Side-chain edits to a nanobody against a bacterial HxlR family transcriptional regulator

The site on this HxlR family transcriptional regulator poses a problem of mixed chemistry. Its largely helical surface combines hydrophobic side chains and exposed glycine backbone with charges of both signs, so a binder must cover nonpolar patches while pairing nearby acids and bases. All structures and outcomes here were computed, and the comparisons reflect predicted interface quality, with no affinity measured.

Target sequence: MSDHDVFLADCPARSTLNLIADTWSVVVVFGLGGGPRRYSDLRDRIGGISNKMLTQTLRKLERNGLVERRDLATAPAGVEYRLTELGRSLLGPVTVLARWAEDHAEELAGEDGP

Starting nanobody (VHH): QVQLQESGGGLVQAGGSLRLSCAASGRTLSRGDAGWFRQAPGKEREFVATIRLSDGRTYYTDSVKGRFTISRDNAKNTVYLQMNSLKPDDTAVYYCAATRYAHPFADNPLALRYWGQGTQVTVSS

Co-folded model of the target and the binder:
Amino acid sequence: MSDHDVFLADCPARSTLNLIADTWSVVVVFGLGGGPRRYSDLRDRIGGISNKMLTQTLRKLERNGLVERRDLATAPAGVEYRLTELGRSLLGPVTVLARWAEDHAEELAGEDGP
Amino acid sequence: QVQLQESGGGLVQAGGSLRLSCAASGRTLSRGDAGWFRQAPGKEREFVATIRLSDGRTYYTDSVKGRFTISRDNAKNTVYLQMNSLKPDDTAVYYCAATRYAHPFADNPLALRYWGQGTQVTVSS
Repeated sequence: MSDHDVFLADCPARSTLNLIADTWSVVVVFGLGGGPRRYSDLRDRIGGISNKMLTQTLRKLERNGLVERRDLATAPAGVEYRLTELGRSLLGPVTVLARWAEDHAEELAGEDGP
Repeated sequence: QVQLQESGGGLVQAGGSLRLSCAASGRTLSRGDAGWFRQAPGKEREFVATIRLSDGRTYYTDSVKGRFTISRDNAKNTVYLQMNSLKPDDTAVYYCAATRYAHPFADNPLALRYWGQGTQVTVSS
């Protein structure tokens, strides 16, 4: 797959970019970057996310091979999520983007604009 | 640009207490998160505690719950870690870390942009 394919209208790489163009996907990938987390931990920490949104986001990431799920038999029983090796490979690009956004937040000035 | 300086580390007997301070200079951090991480020799840096500076919401790693308390004084741009009932396993270099803007996963060290130089805490048996 060549790098210039990412800009073609029907390019599979464009579909991949759309995967991470979504705020919830970026936040969940970053949140799992430090290790596995329970569903309830993700839900409680991501401000503004609903159960429906978190479940949909995790399913999308799982379908795309970025996240895997593990049912836990330990107390408390529940579900844990972690990045796959492919999901971990996305962590670098996501971190760079997040840091760029933080560094330029004042210049982007959406909150301070006219 | 933010600079963080830890203080308050030292040697203490098991069961004792220490209070760490982290003074921030440069920009005000009242909209961000701050936290403490620690690293023992030969181990990876691990999360200890964070605080949301805007509202005081706190998170702790399980091994310190009930013993450590993180707090803030936004007027002094300072964050504290009160460490009680210290154990030899708490021996580590303790690092203060912070973000300028709130982050849902401030317990992930990748989320923290600013780091102090560390202060040694040694707990003797």

Residues are numbered sequentially along each chain, without an antibody numbering scheme. In the starting model, the binder's CDR3 made most of the contacts, reaching the target's nonpolar V27 and F30, basic R37 and R45, and acidic E102, D103 and E106. Each round edited the working design, the best binder up to that point.

Round 1. T99V and P104I, both in CDR3, together scored above the starting design. Binder P104 had only grazed the target, whereas I104 packed against target R45 and I46 and made a backbone hydrogen bond to R45. Position 99 had no steady contact either way. Binder F105 gained target F30, while Y101 lost target A105. Replacing proline frees a backbone NH and may have helped, but the edits were not separated. Both were carried forward.

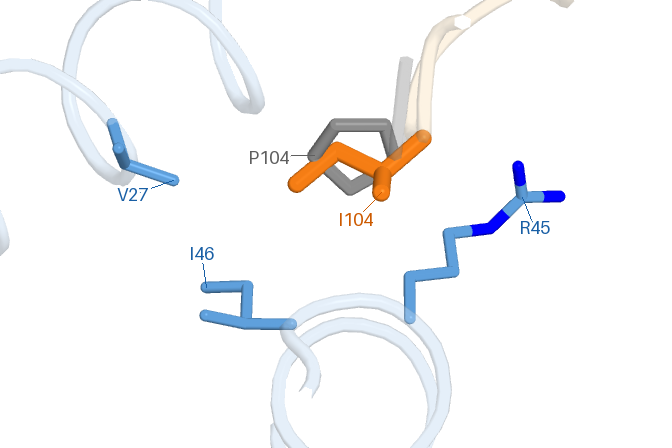
P104I beside target V27, R45 and I46, with the old side chain gray, the new one orange and target residues blue. Dashes in these pictures mark polar contacts in a single prediction; some don't hold up in repeat predictions, and the text doesn't count them.

Round 2. N108H in CDR3 scored below the working design and was dropped. The asparagine had hydrogen-bonded to the backbone of target F30 and rested on G34. Histidine yielded no reliable pose, so its contacts could not be read; the larger ring may have fitted poorly in the loop as it then stood.

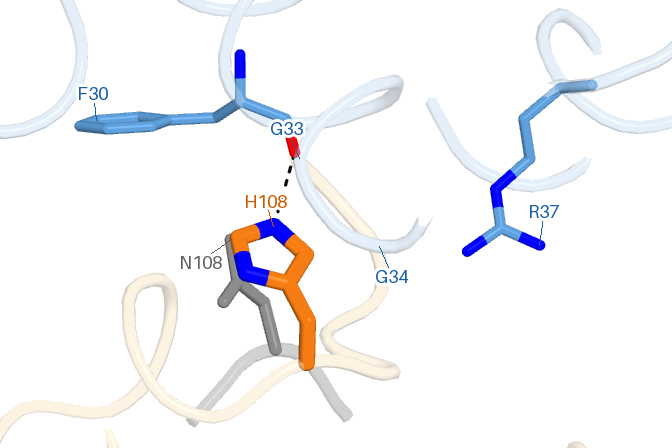
N108H near target F30, G33, G34 and R37.

Round 3. With H103Y in CDR3, the binder scored below the working design. H103 had packed against target F30, but tyrosine merely brushed target V27 and A98. Binder F105 also lost target V27 and F30, although Y101 regained target A105. The bulkier ring apparently disturbed the nonpolar packing in this pose, and histidine stayed.

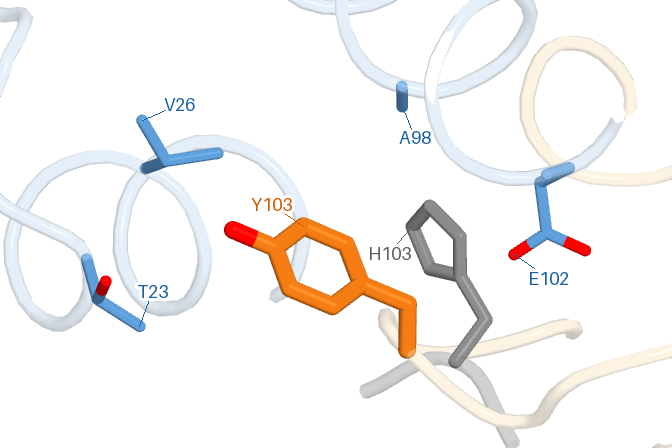
H103Y with target T23, V26, A98 and E102, the old binder superimposed on the new pose.

Round 4. A111P in CDR3 scored far below the working design and was set aside. Alanine had lain against target F30, and the proline variant could not be placed with confidence. Proline restricts the backbone, which this version of the loop may not have accommodated.

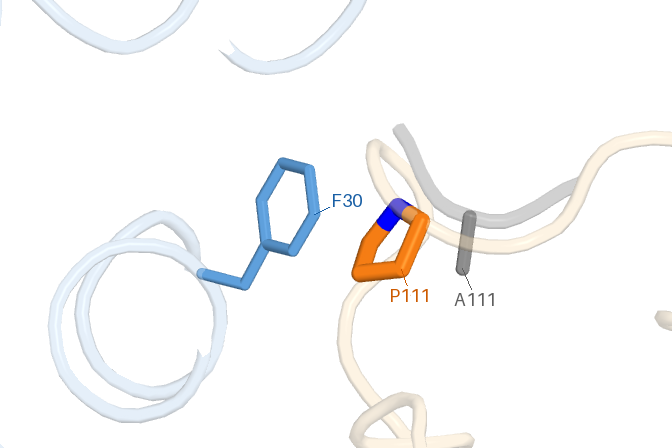
A111P next to target F30.

Round 5. The CDR3 edit F105T scored below the working design. Phenylalanine had packed broadly against target V27, F30, G31, R37, L42, R45 and I46, while threonine gave no dependable pose. A small, polar, beta-branched side chain was probably a poor substitute on that surface, and it was not retained.

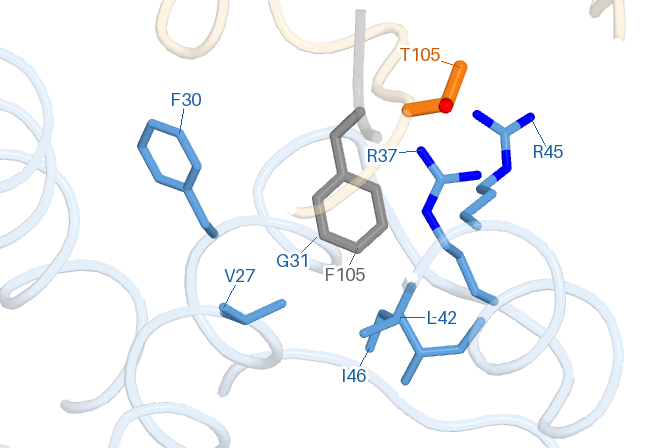
F105T amid target V27, F30, G31, R37, L42, R45 and I46.

Round 6. R31E in CDR1 and R113K in CDR3 jointly scored below the working design. Binder R31 had no stable contact, but R113 had formed salt bridges with target E102 and D103 and packed on target R99 despite their like charges. The variant's pose was uncertain. Lysine may bridge neighboring acids less well than arginine, though the charge reversal at 31 could also have mattered. Neither edit was kept.

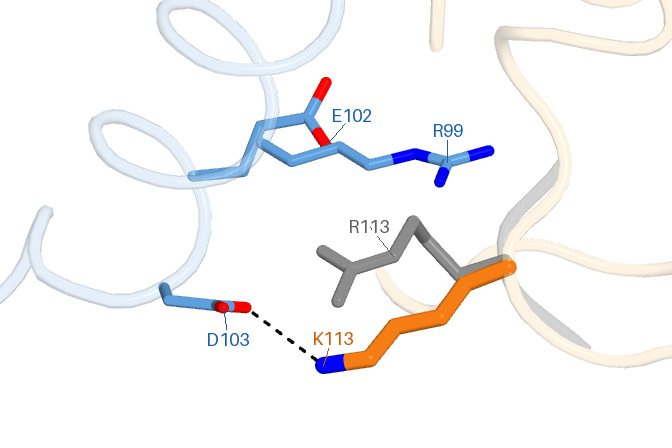
R113K near target R99, E102 and D103.

Round 7. F105L, N108H and A111P, combined in CDR3, scored far above the working design. The pose shifted. L105 gave up phenylalanine's broad packing for contact with target R45, including a backbone hydrogen bond. H108 preserved the hydrogen bond to the target F30 backbone and covered G33 as well as G34, while P111 packed on F30. Elsewhere, binder R52 gained hydrogen bonds to the backbone of target D44 and R45, and V99 met target E102. Binder H103 lost target F30, and I104 lost R45. Since N108H and A111P had each scored lower alone, the edits probably depended on one another in the new arrangement. F105L was never tried alone. All three entered the working design.

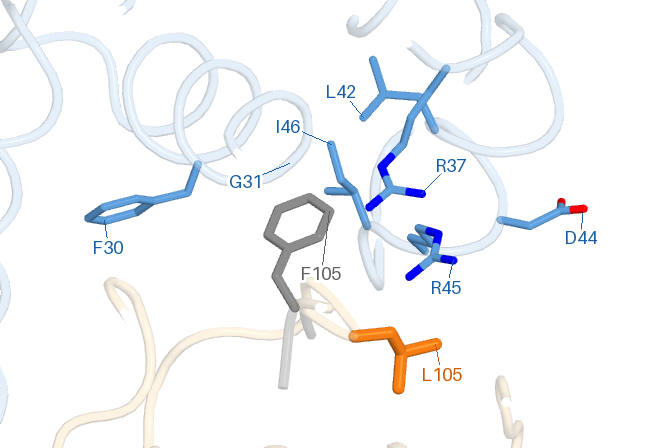
F105L with target F30, G31, R37, L42, D44, R45 and I46.

Round 8. The CDR3 pair D107E and R113Q scored far below the working design and was discarded. Binder D107 had formed a salt bridge with target R37; R113 had bridged to target D103 and lain against R99 and E102. No trustworthy pose remained. Glutamine removes a positive charge and glutamate pushes a negative one farther out, so either could have upset the pairing.

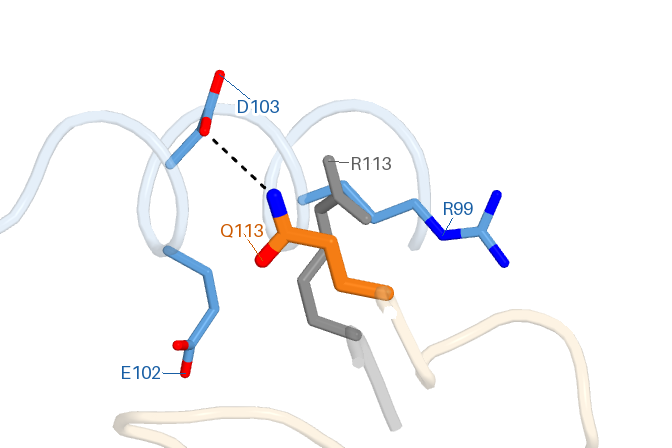
R113Q beside target R99, E102 and D103.

Round 9. H103Y, now in the shifted pose, scored below the working design. A hydrogen bond between the backbones of H103 and target G47 gave way to tyrosine packing on target V27 and F30. Binder I104 moved from target V27 to G31 and R45, R57 replaced R52 in bonding to the target D44 backbone, and Y101 lost its packing on target E102. The new aromatic contacts apparently did not offset this rearrangement, so histidine remained.

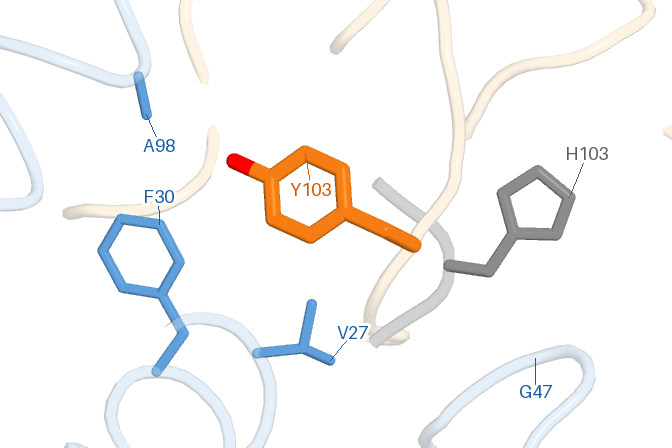
H103Y near target V27, F30, G47 and A98.

Round 10. L112Y in CDR3 scored above the working design and was adopted. Leucine had only skimmed target R99, and tyrosine made no steady contact with the target. The contacts did not explain the gain, although an effect on loop shape was possible.

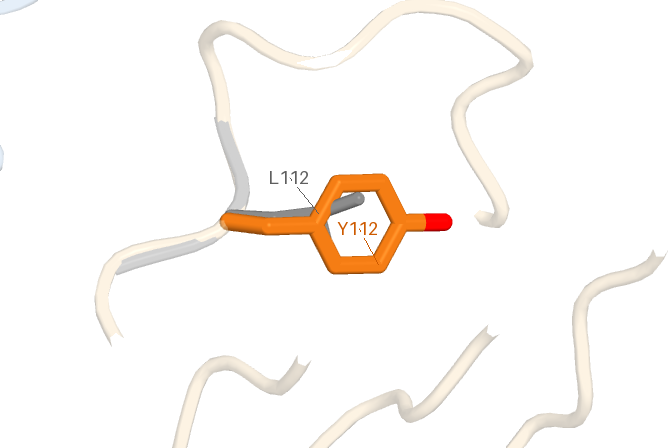
L112Y, with no target residue close enough to be drawn.

Round 11. R57K in CDR2, with H103Y and P109E in CDR3, scored about level with the working design. Binder K57 still packed on target D44 but lacked arginine's salt bridge to it. Y103 retained the backbone hydrogen bond to target G47, and position 109 had no steady contact before or after. With so little altered at the interface, a similar result was plausible. The working design was unchanged.

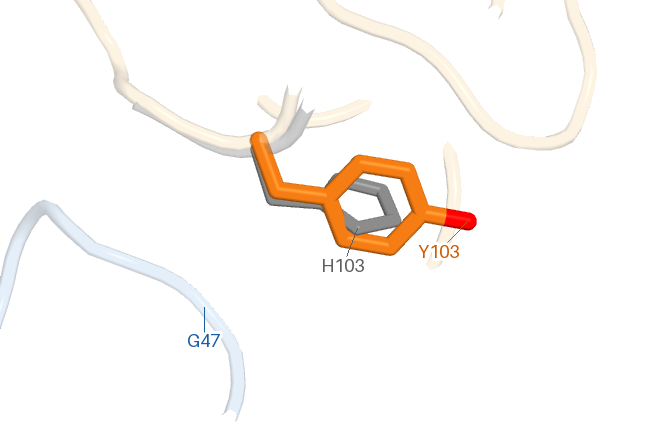
H103Y beside target G47.

Round 12. R57K alone also scored on a par with the working design. Lysine again kept the packing against target D44 and lost the salt bridge, suggesting that this particular ion pair contributed little. Arginine was left in place.

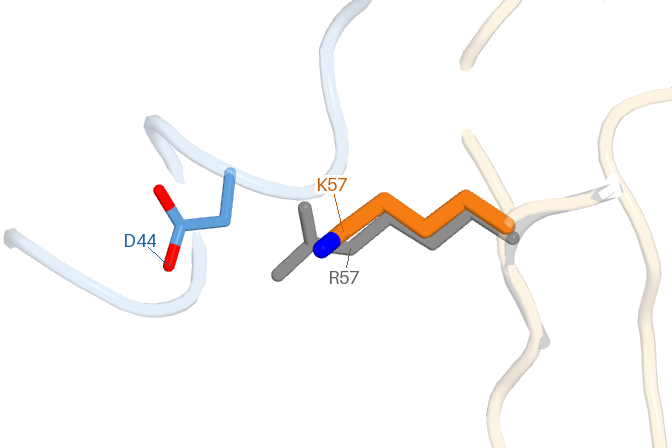
R57K next to target D44.

Round 13. Three CDR3 edits, R100S, D107E and R113S, together scored far below the working design. Binder R100 had made a salt bridge with target E106 and a backbone hydrogen bond to E102, while D107 and R113 had paired with target R37 and D103, respectively. The variant had no reliable pose. Removing arginines that faced an acidic helix was a likely cause, but no edit was isolated and none was kept.

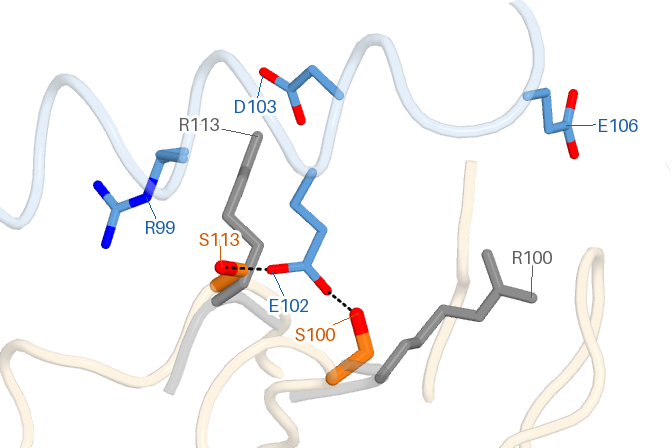
R113S and R100S with target R99, E102, D103 and E106.

Round 14. R57N in CDR2 plus L110I in CDR3 scored far below the working design. The shorter, neutral N57 lost steady contact with target D44. I110 exchanged leucine's packing on target L91 for F30 and T95, and binder D107 gained a salt bridge with target R45. Given that lysine had been tolerated at 57, losing the remaining D44 contact or the L91 packing may have been responsible. Both edits were rejected.

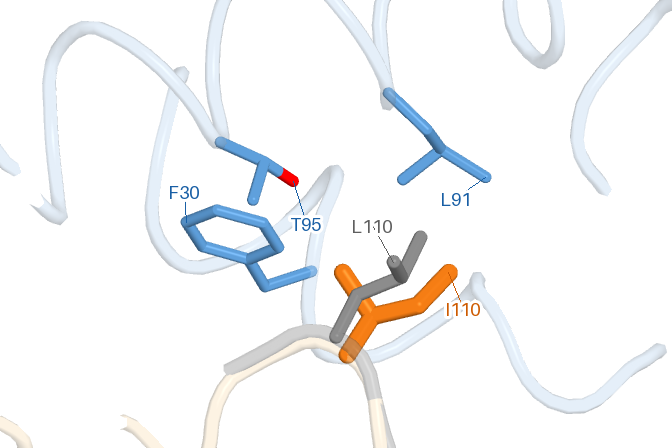
L110I among target F30, L91 and T95.

Round 15. R100V in CDR3 and Y114E at the end of that loop scored far below the working design and were not carried forward. V100 only grazed target E102, losing arginine's backbone hydrogen bond there and its salt bridge with E106. Y114 had lightly touched target E102 and D103, whereas E114 made no steady contact. Binder R27 lost its salt bridge with target E106, V99 its packing on E102, and Y101 its backbone hydrogen bond to E102, though Y101 gained target A98. Removing a base and adding an acid probably both disfavored this acidic surface, but their effects were not separated.

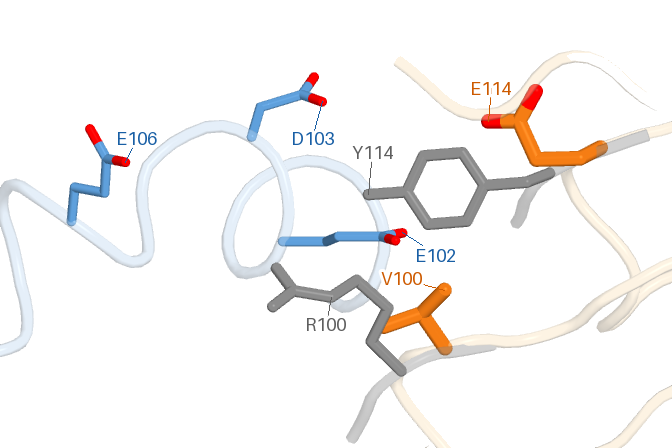
R100V and Y114E near target E102, D103 and E106.

Round 16. H103Y alone scored about the same as the working design, which now carried Y112. Tyrosine kept the backbone hydrogen bond to target G47, and binder R57 traded its salt bridge with target D44 for a hydrogen bond to that residue's backbone. A main-chain contact can survive a change of side chain, which may explain the tolerance here, although it had not survived in round 9. The edit was not adopted.

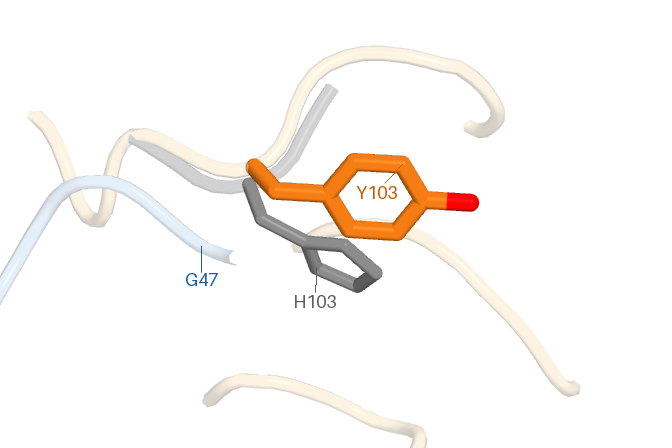
H103Y adjacent to target G47.

The best design overall came from round 10 and carried T99V, P104I, F105L, N108H, A111P and L112Y. It scored far above the start, with a moderately confident predicted interface.

Final sequence: QVQLQESGGGLVQAGGSLRLSCAASGRTLSRGDAGWFRQAPGKEREFVATIRLSDGRTYYTDSVKGRFTISRDNAKNTVYLQMNSLKPDDTAVYYCAAVRYAHILADHPLPYRYWGQGTQVTVSS

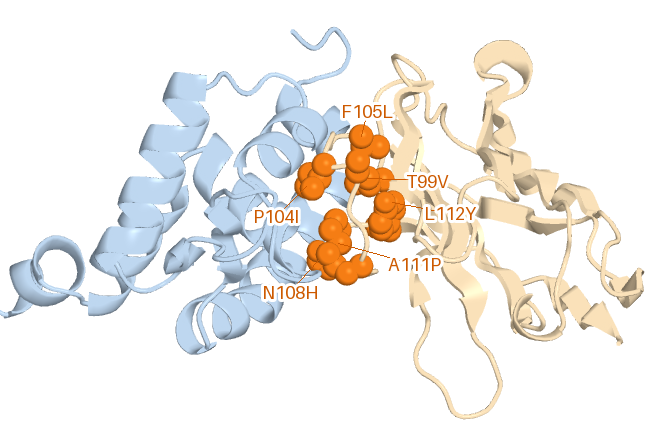
The final complex, with the target pale blue, the binder pale orange and side chains that differ from the start as orange spheres.

For this target, the predictions favored a nonpolar CDR3 center bordered by complementary charges. Binder I104 and P111 covered target F30, L105 lay on target R45, and L110 reached target L91, while H108 supplied a hydrogen bond to the F30 backbone. L105, H108 and P111 were favored as a set, and Y112 helped without a steady contact. The target's acidic helix was met by arginine at binder positions 27, 100 and 113, together with Y101, and target R37 by aspartate at 107. Either long basic side chain served at binder position 57, facing target D44.

The predictions argued against threonine at binder position 105 and against introducing H108 or P111 alone, and tyrosine at 103 never improved on histidine. Variants that replaced R100, D107, L110 or R113 all scored lower, so those residues appeared worth keeping, though each was changed only alongside other edits.